The target is a toprim domain-containing protein from Lysinibacillus, and the sequence shown may be a single domain of it. Its site is largely helical, combining hydrophobic side chains with charged and polar ones, and takes in neighbouring loop residues.

Target sequence: MGKIAILAEKPSQARAYADAFKIKQKEKVFIELEPCSTFPEGAVITWAVGHLVELKEPKEYQKEWEKWSLGSLPIIPQKFEDKVVSKMYTQFNAVKKIFSDPQVTMIYNCCDSEREGSNIFYSLLKMTKVNKPVKRLWINSLEVEEIRKGFNNMQGNERDLLMYQEAKTRQISDWLVGMSATR

Starting binder, a 67-residue minibinder: MSRRERRRAQRRFGRRMDEALRARMDQIIEETRSNPSISAEEVQRRVLREVKRGLRRMAAKFKRRFA

Computed backbone of the complex, before any changes:
């Protein structure tokens, strides 16, 4: 059992998770927890800040798609790609460094228990190119006892991957419709 | 029609088509999600096929109306 990396969806959620345990150190881009029965080798909590990654814009696929025109319709890329949001590189690099740390043996998806949380996590994980086991936190509140119980009963990610696929499908479809219909 | 009037008409038409396509997309996702025998990959394939088909129809309608 190595060190655990924990991704929260936002800083306030990360603080709530950290407060349920003993904090070893607190930095701008992560919070480290002391070893305990839940985390025998400790844990490092980091977070997304909403949109760390996003779908590329039409112009990033073809320059003639930069300006909306009847001749360019419909705007349909052959393969969809994400990119790091340019002003979020500091937090993205922190996440990537933490997930890549050889002492980290497992990553916990602790984003909101909804499809968007699954999409945030897996879109980010894919961008980091890290290949480590993942488990999912399923809780409905940030009460300390629910947080502790949740981290002592982490779930496999099979359902979470299905939720991610549904959310990504929605995201791509919304992009397709928005870029062709409303511009 | 003036330039400003044409742009306003295009945006209004685009919003109506956006709403129709999104409603159709929501319906397909819901119908396929309730069927556990359909894989997530198959759901995505069906949704994207229908969205692309709808977009091609929309593009043709836009061109007929505003070309």
């Amino acid at each position: 059992m190595g060190k655990i990396a924990i991704l929260a969806e936002k800083p306030s959620q990360a603080r709530a998770y950290a407060d349920a345990f003993k904090i070893k150190q607190k930095e701008k881009v992560f919070i480290e927890l002391e070893p305990c029965s839940t985390f025998p080798e400790g844990a490092v909590i980091t977070w997304a800040v909403g949109h760390l990654v996003e779908l590329k814009e039409p112009k990033e696929y073809q320059k003639e798609w930069e300006k909306w025109s009847l001749g360019s319709l419909p705007i349909i890329p052959q393969k969809f790609e994400d990119k790091v949001v340019s002003k979020m590189y500091t937090q993205f690099n922190a996440v990537k460094k933490i997930f890549s740390d050889p002492q980290v043996t497992m990553i916990y998806n602790c984003c909101d228990s909804e499809r968007e949380g699954s999409n945030i996590f897996y879109s980010l994980l894919k961008m980091t190119k890290v290949n480590k086991p993942v488990k999912r936190l399923w809780i409905n509140s940030l009460e300390v006892e629910e947080i502790r119980k949740g981290f002592n009963n982490m779930q496999g990610n099979e359902r979470d991957l299905l939720m991610y696929q549904e959310a990504k499908t929605r995201q791509i479809s919304d992009w397709l419709v928005g870029m062709s219909a409303t511009r | 029609m003036s330039r400003r009037e044409r742009r306003r008409a295009q945006r209004r038409f685009g919003r109506r088509m956006d709403e129709a396509l999104r409603a159709r997309m929501d319906q397909i996702i819901e119908e396929t999600r309730s069927n556990p025998s359909i894989s997530a990959e198959e759901v995505q394939r069906r949704v994207l096929r229908e969205v692309k088909r709808g977009l091609r129809r929309m593009a043709a309608k836009f061109k007929r109306r505003f070309a």

All structures and binding outcomes described here are computed, and none is measured. The binder's first helix initially forms salt bridges with target E166, R170 and D174, while its second lies along target T169, I172 and L176 and reaches the residues from W68 to I76. Each candidate is compared with the parent sequence, the best design up to that point. Substitutions are always in the binder.

The first candidate changes L to F at position 55, and predicted binding is much weaker. L55, in the second helix, rests against target L176, whereas with F55 the binder cannot be placed reliably. The ring may be too bulky here, though no contacts are available to show this.

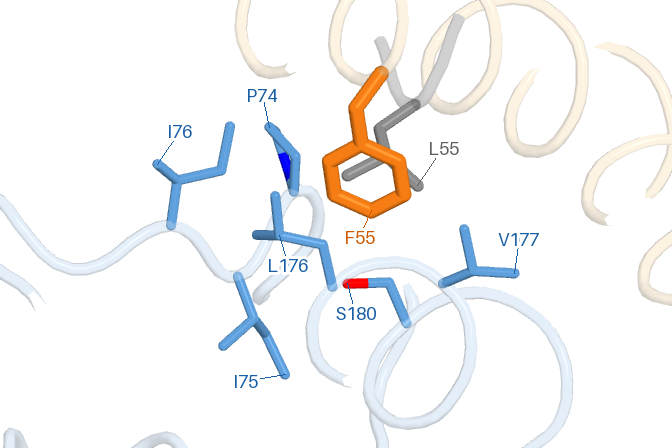
L to F at position 55 near target I76, L176 and V177, with the old side chain gray, the new one orange and target residues blue. Throughout, dashed lines are the polar contacts of just the one model drawn; a bond that most other predictions lack is treated as absent in the text.

Changing L to G at position 55 also makes predicted binding much weaker and leaves the binder's placement uncertain. Glycine removes the side chain that meets target L176 and tends to destabilize helices. Leucine therefore appears to supply a suitable size and shape.

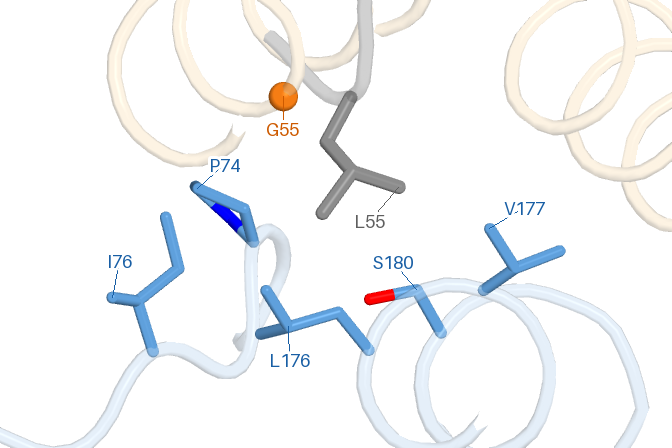
L to G at position 55, with target I76, L176 and V177.

With Q to R at position 10, predicted binding is stronger. Q10, in the first helix, only grazes target W68 and L70, but R10 lies against W68. Arginine's length and flat, charged tip plausibly suit the tryptophan ring. R10 enters the parent sequence.

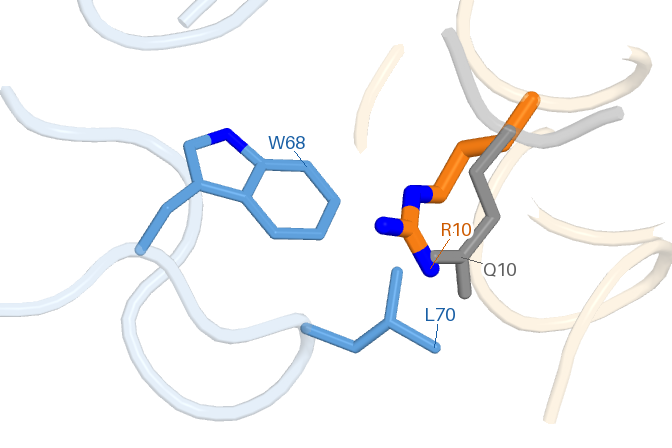
Q to R at position 10, with target W68 and L70.

Substituting F to A at position 66 gives weaker predicted binding. Both side chains, near the end of the second helix, make only marginal contact with target L70. Elsewhere, binder R10, F13 and K63 gain contacts, while D18 loses target V177 and T182 and M58 loses target S180. The effect may thus be indirect, through the binder's seating.

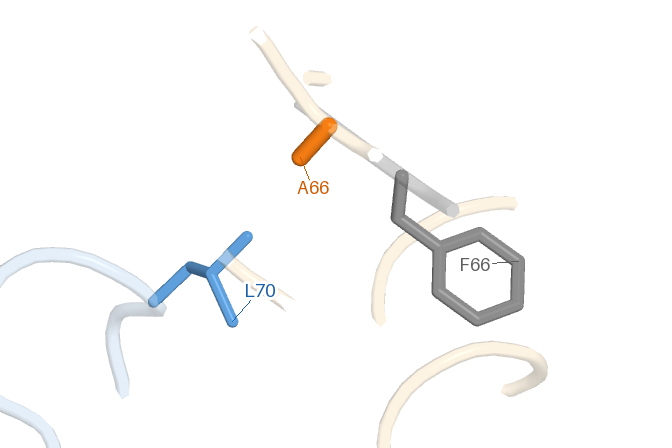
F to A at position 66, with target L70.

The next candidate combines L to F at position 21 with K to D at position 52, and predicted binding becomes much weaker. F21 keeps the leucine's contact with target V177, but the short D52 hardly reaches target I76, which the lysine's hydrocarbon stem covers. Binder R11 gains target R183, and D18 loses target T182. Poorer coverage of I76 may contribute, but neither substitution is isolated.

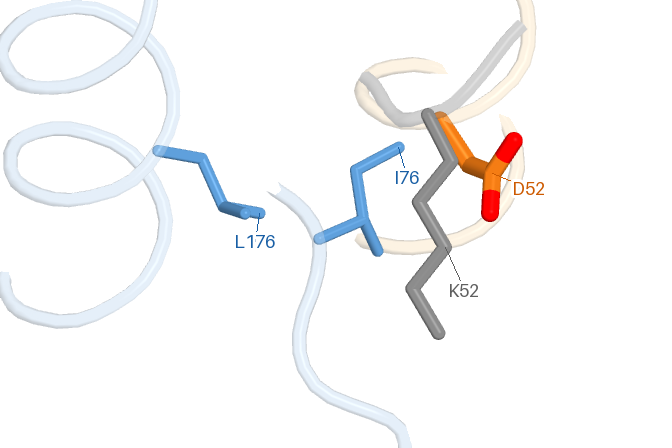
K to D at position 52, with target I76 and L176.

L to F at position 55, now in the parent sequence carrying R10, again yields much weaker predicted binding. Here L55 contacts both target I76 and L176, and F55 once more leaves no dependable model of the complex. R10 does not make the ring tolerable.

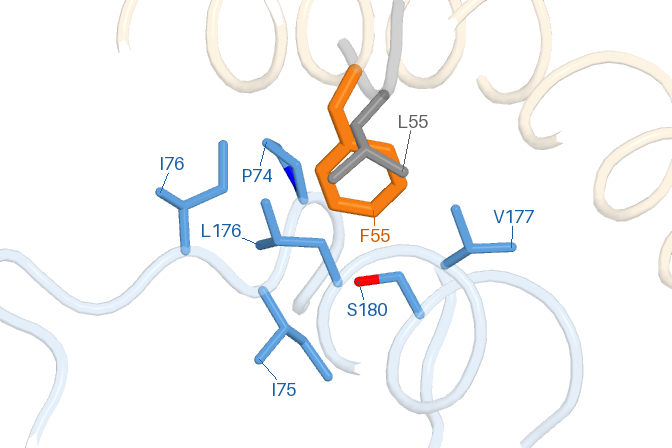
L to F at position 55, with target P74, I76 and L176.

Predicted binding is weaker for R to T at position 22. R22, in the first helix, forms a salt bridge with target D174 and leans on V177. The short, neutral threonine does neither and only brushes target R170. Binder D18 and M58 also lose contacts, suggesting that the arginine helps hold the wider interface in place.

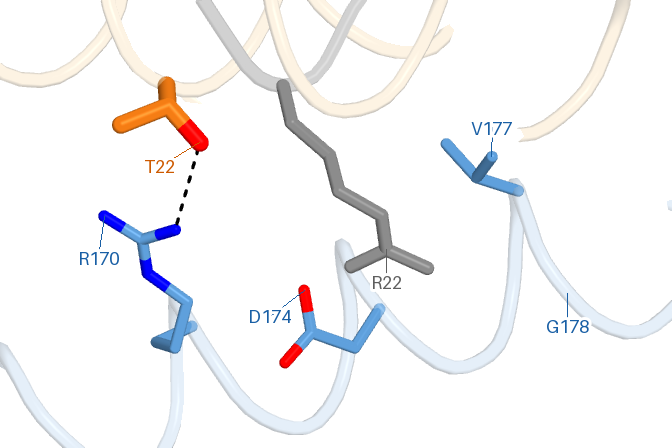
R to T at position 22, with target R170, D174 and V177.

D to L at position 18 leads to much weaker predicted binding. D18, in the first helix, contacts target V177 and T182, and leucine retains only V177. Binder L55 gains V177, but M25 loses target S173 and F62 loses target L73. A small polar side chain seems better matched to the hydroxyl-bearing T182 than a hydrophobic one.

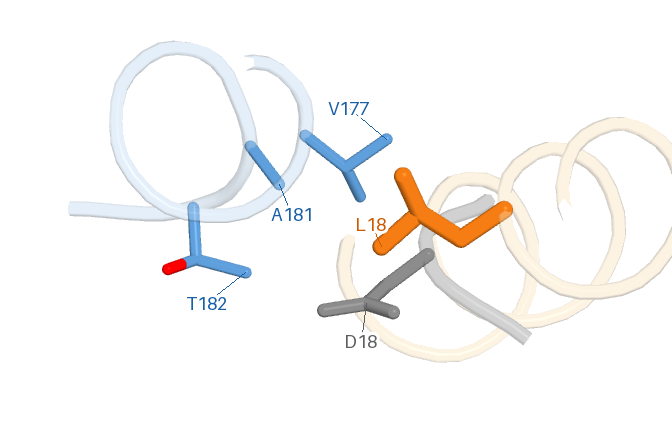
D to L at position 18, with target V177, A181 and T182.

For I to F at position 29, predicted binding is stronger. I29, in the first helix, scarcely reaches target R170, whereas F29 lies against E166, T169 and R170. These polar residues also offer hydrocarbon surface, which a longer hydrophobic side chain can probably cover. F29 joins R10 in the parent sequence.

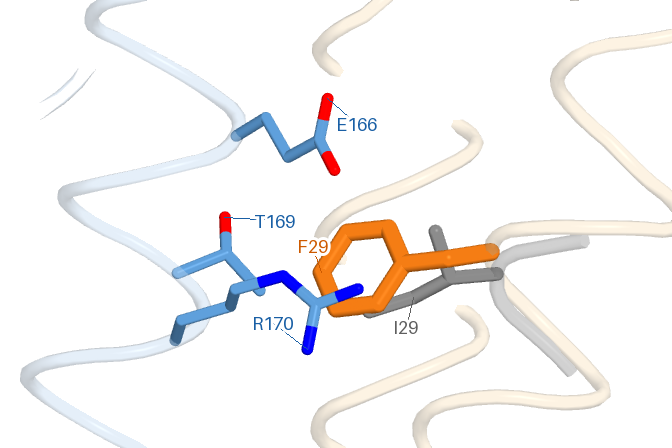
I to F at position 29, with target E166, T169 and R170.

Reversing a charge, R to D at position 22, makes predicted binding weaker. The salt bridge to target D174 gives way to one with target R170, and both D22 and binder D18 now sit near the like-charged D174. Binder R10 and M17 gain contacts, but D18 and L21 lose theirs with target V177, and D18 also loses T182. Together with the threonine result, this suggests a preference for a long, positive side chain facing D174.

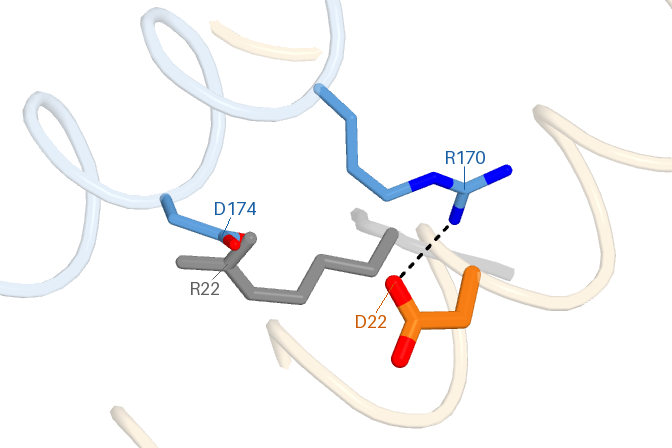
R to D at position 22, with target R170 and D174 and the old binder superimposed on the new pose.

M to L at position 25 results in weaker predicted binding. M25, in the first helix, rests on target S173, while L25 makes only glancing contact with S173 and R170. In this parent sequence, with F29 a helical turn away, the branched leucine apparently settles less well against the target.

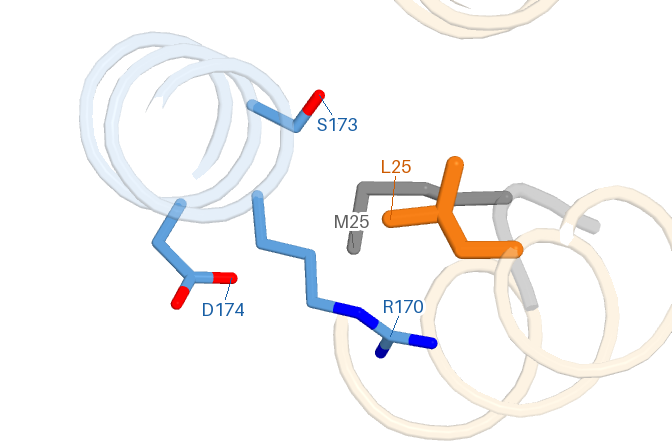
M to L at position 25, with target R170, S173 and D174.

A candidate pairing K to I at position 52 with A to I at position 59 has weaker predicted binding. Both second-helix positions keep their target partners, I76 for position 52 and L73 and P74 for position 59. Binder L55 and K63 gain loop contacts, while D18 loses target T182 and M58 loses target S180 and A181. The binder may shift toward the loop, but the pair does not reveal which substitution is responsible.

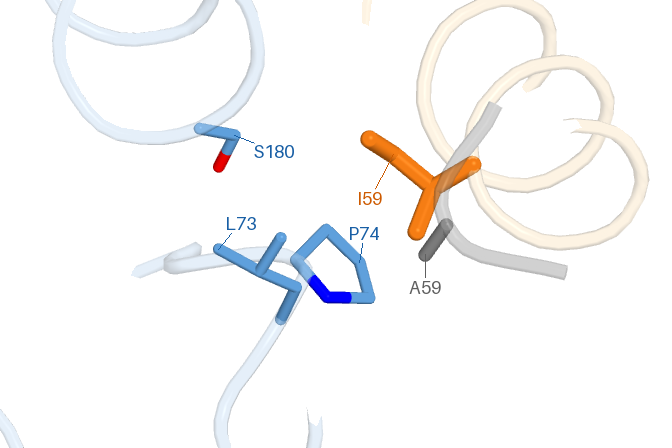
A to I at position 59, with target L73, P74 and S180.

After R to E at position 12, predicted binding is weaker. Neither side chain at this first-helix position contacts the target consistently. Binder M25 loses target S173, but the contacts do not explain how the substitution causes this.

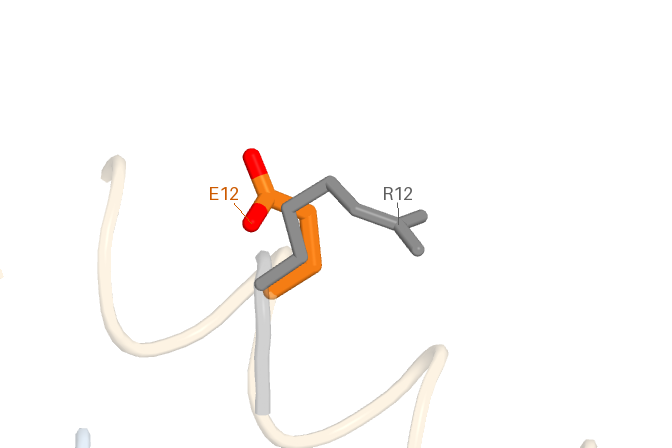
R to E at position 12, with no target residue close enough to be drawn.

Combining M to L at position 25 with F to M at position 29 makes predicted binding stronger. L25 now sits against target R170 and S173, and M29 keeps E166 and R170 while giving up T169. Since L25 is unfavorable beside F29, the flexible methionine may give it room to settle. M29 is not tested with M25, so the leucine's own contribution is unknown. Both substitutions pass into the parent sequence.

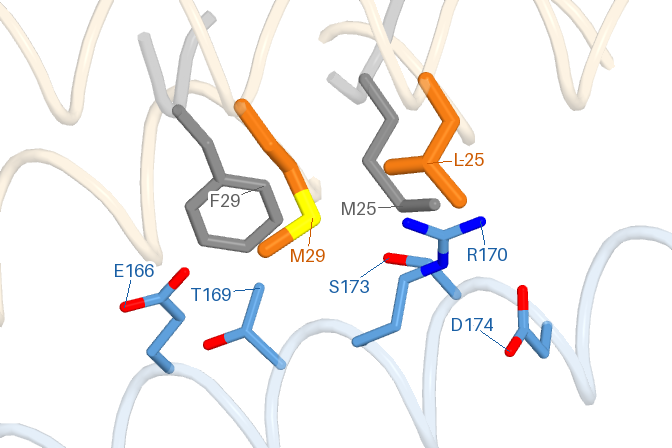
F to M at position 29 and M to L at position 25, with target E166, R170 and S173.

Predicted binding is much weaker when M to F at position 29 accompanies A to P at position 40. F29 regains target T169. P40, in the second helix, keeps the alanine's contact with target Q165 and adds contact with L162 and a backbone hydrogen bond to Q165. These gains do not explain the outcome. The candidate restores the unfavorable pairing of L25 with F29, and proline may strain the helix, although its effect is not isolated.

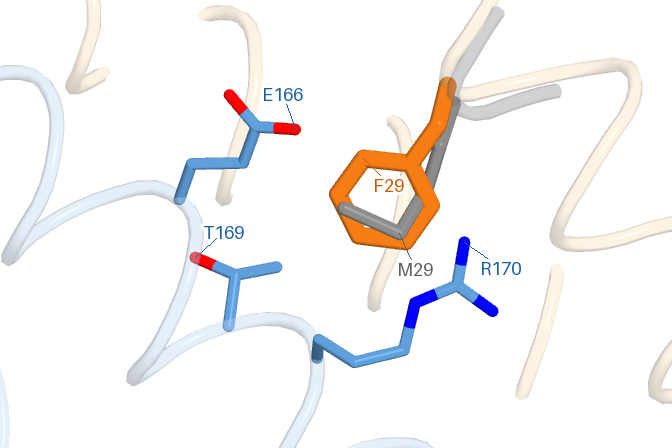
M to F at position 29, with target E166, T169 and R170.

On its own, A to I at position 59 produces much weaker predicted binding. I59 still contacts target L73 and P74, and binder L55 and K63 again gain loop contacts. Meanwhile, D18 loses target V177 and its hydrogen bond to T182, and M29 loses target R170. As in the earlier pair, extra bulk against the loop seems to displace the binder at the first helix's expense.

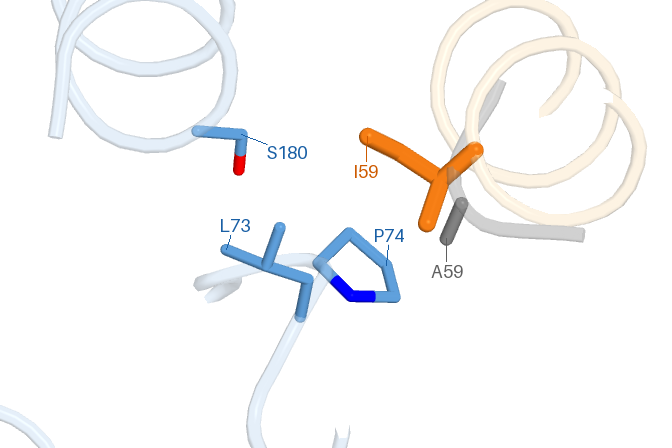
A to I at position 59, with target L73, P74 and S180.

The best design overall carries Q to R at position 10, M to L at position 25 and I to M at position 29. Its predicted binding is much stronger than that of the starting binder, and its interface is modelled with confidence.

Final sequence: MSRRERRRARRRFGRRMDEALRARLDQIMEETRSNPSISAEEVQRRVLREVKRGLRRMAAKFKRRFA

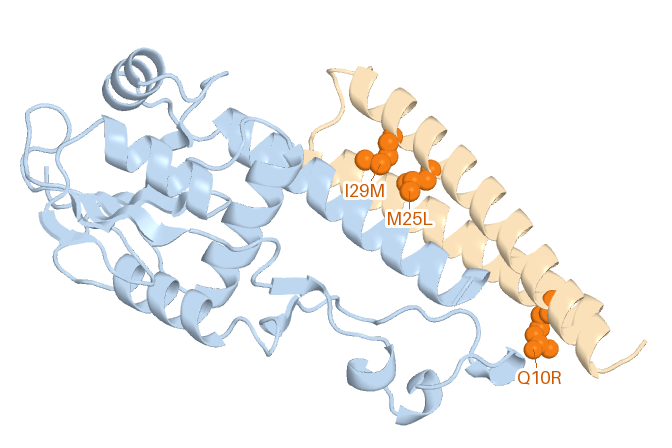
The final complex, with the target pale blue, the binder pale orange and side chains that differ from the start as orange spheres.

For this target, the predictions favor a first helix with arginine at position 10 against target W68, aspartate at 18 hydrogen bonding to target T182, and arginine at 22 paired with target D174. Leucine at 25 and methionine at 29 work together over target E166, R170 and S173. Binder D26 and R33 add salt bridges to target R170 and E166, though neither is varied.

On the second helix, the predictions favor leucine at 55 against target I76 and L176, and a small alanine at 59 against target L73 and P74. Binder Q44, V47, L48, V51, M58 and F62 supply further, mostly hydrophobic contacts whose alternatives are untested. They also favor retaining R12 and F66, despite little direct contact, and less certainly L21, A40 and K52, which are changed only in pairs. They disfavor phenylalanine or glycine at 55, added bulk at 59, leucine at 18, short neutral or acidic side chains at 22, and phenylalanine at 29 beside leucine at 25.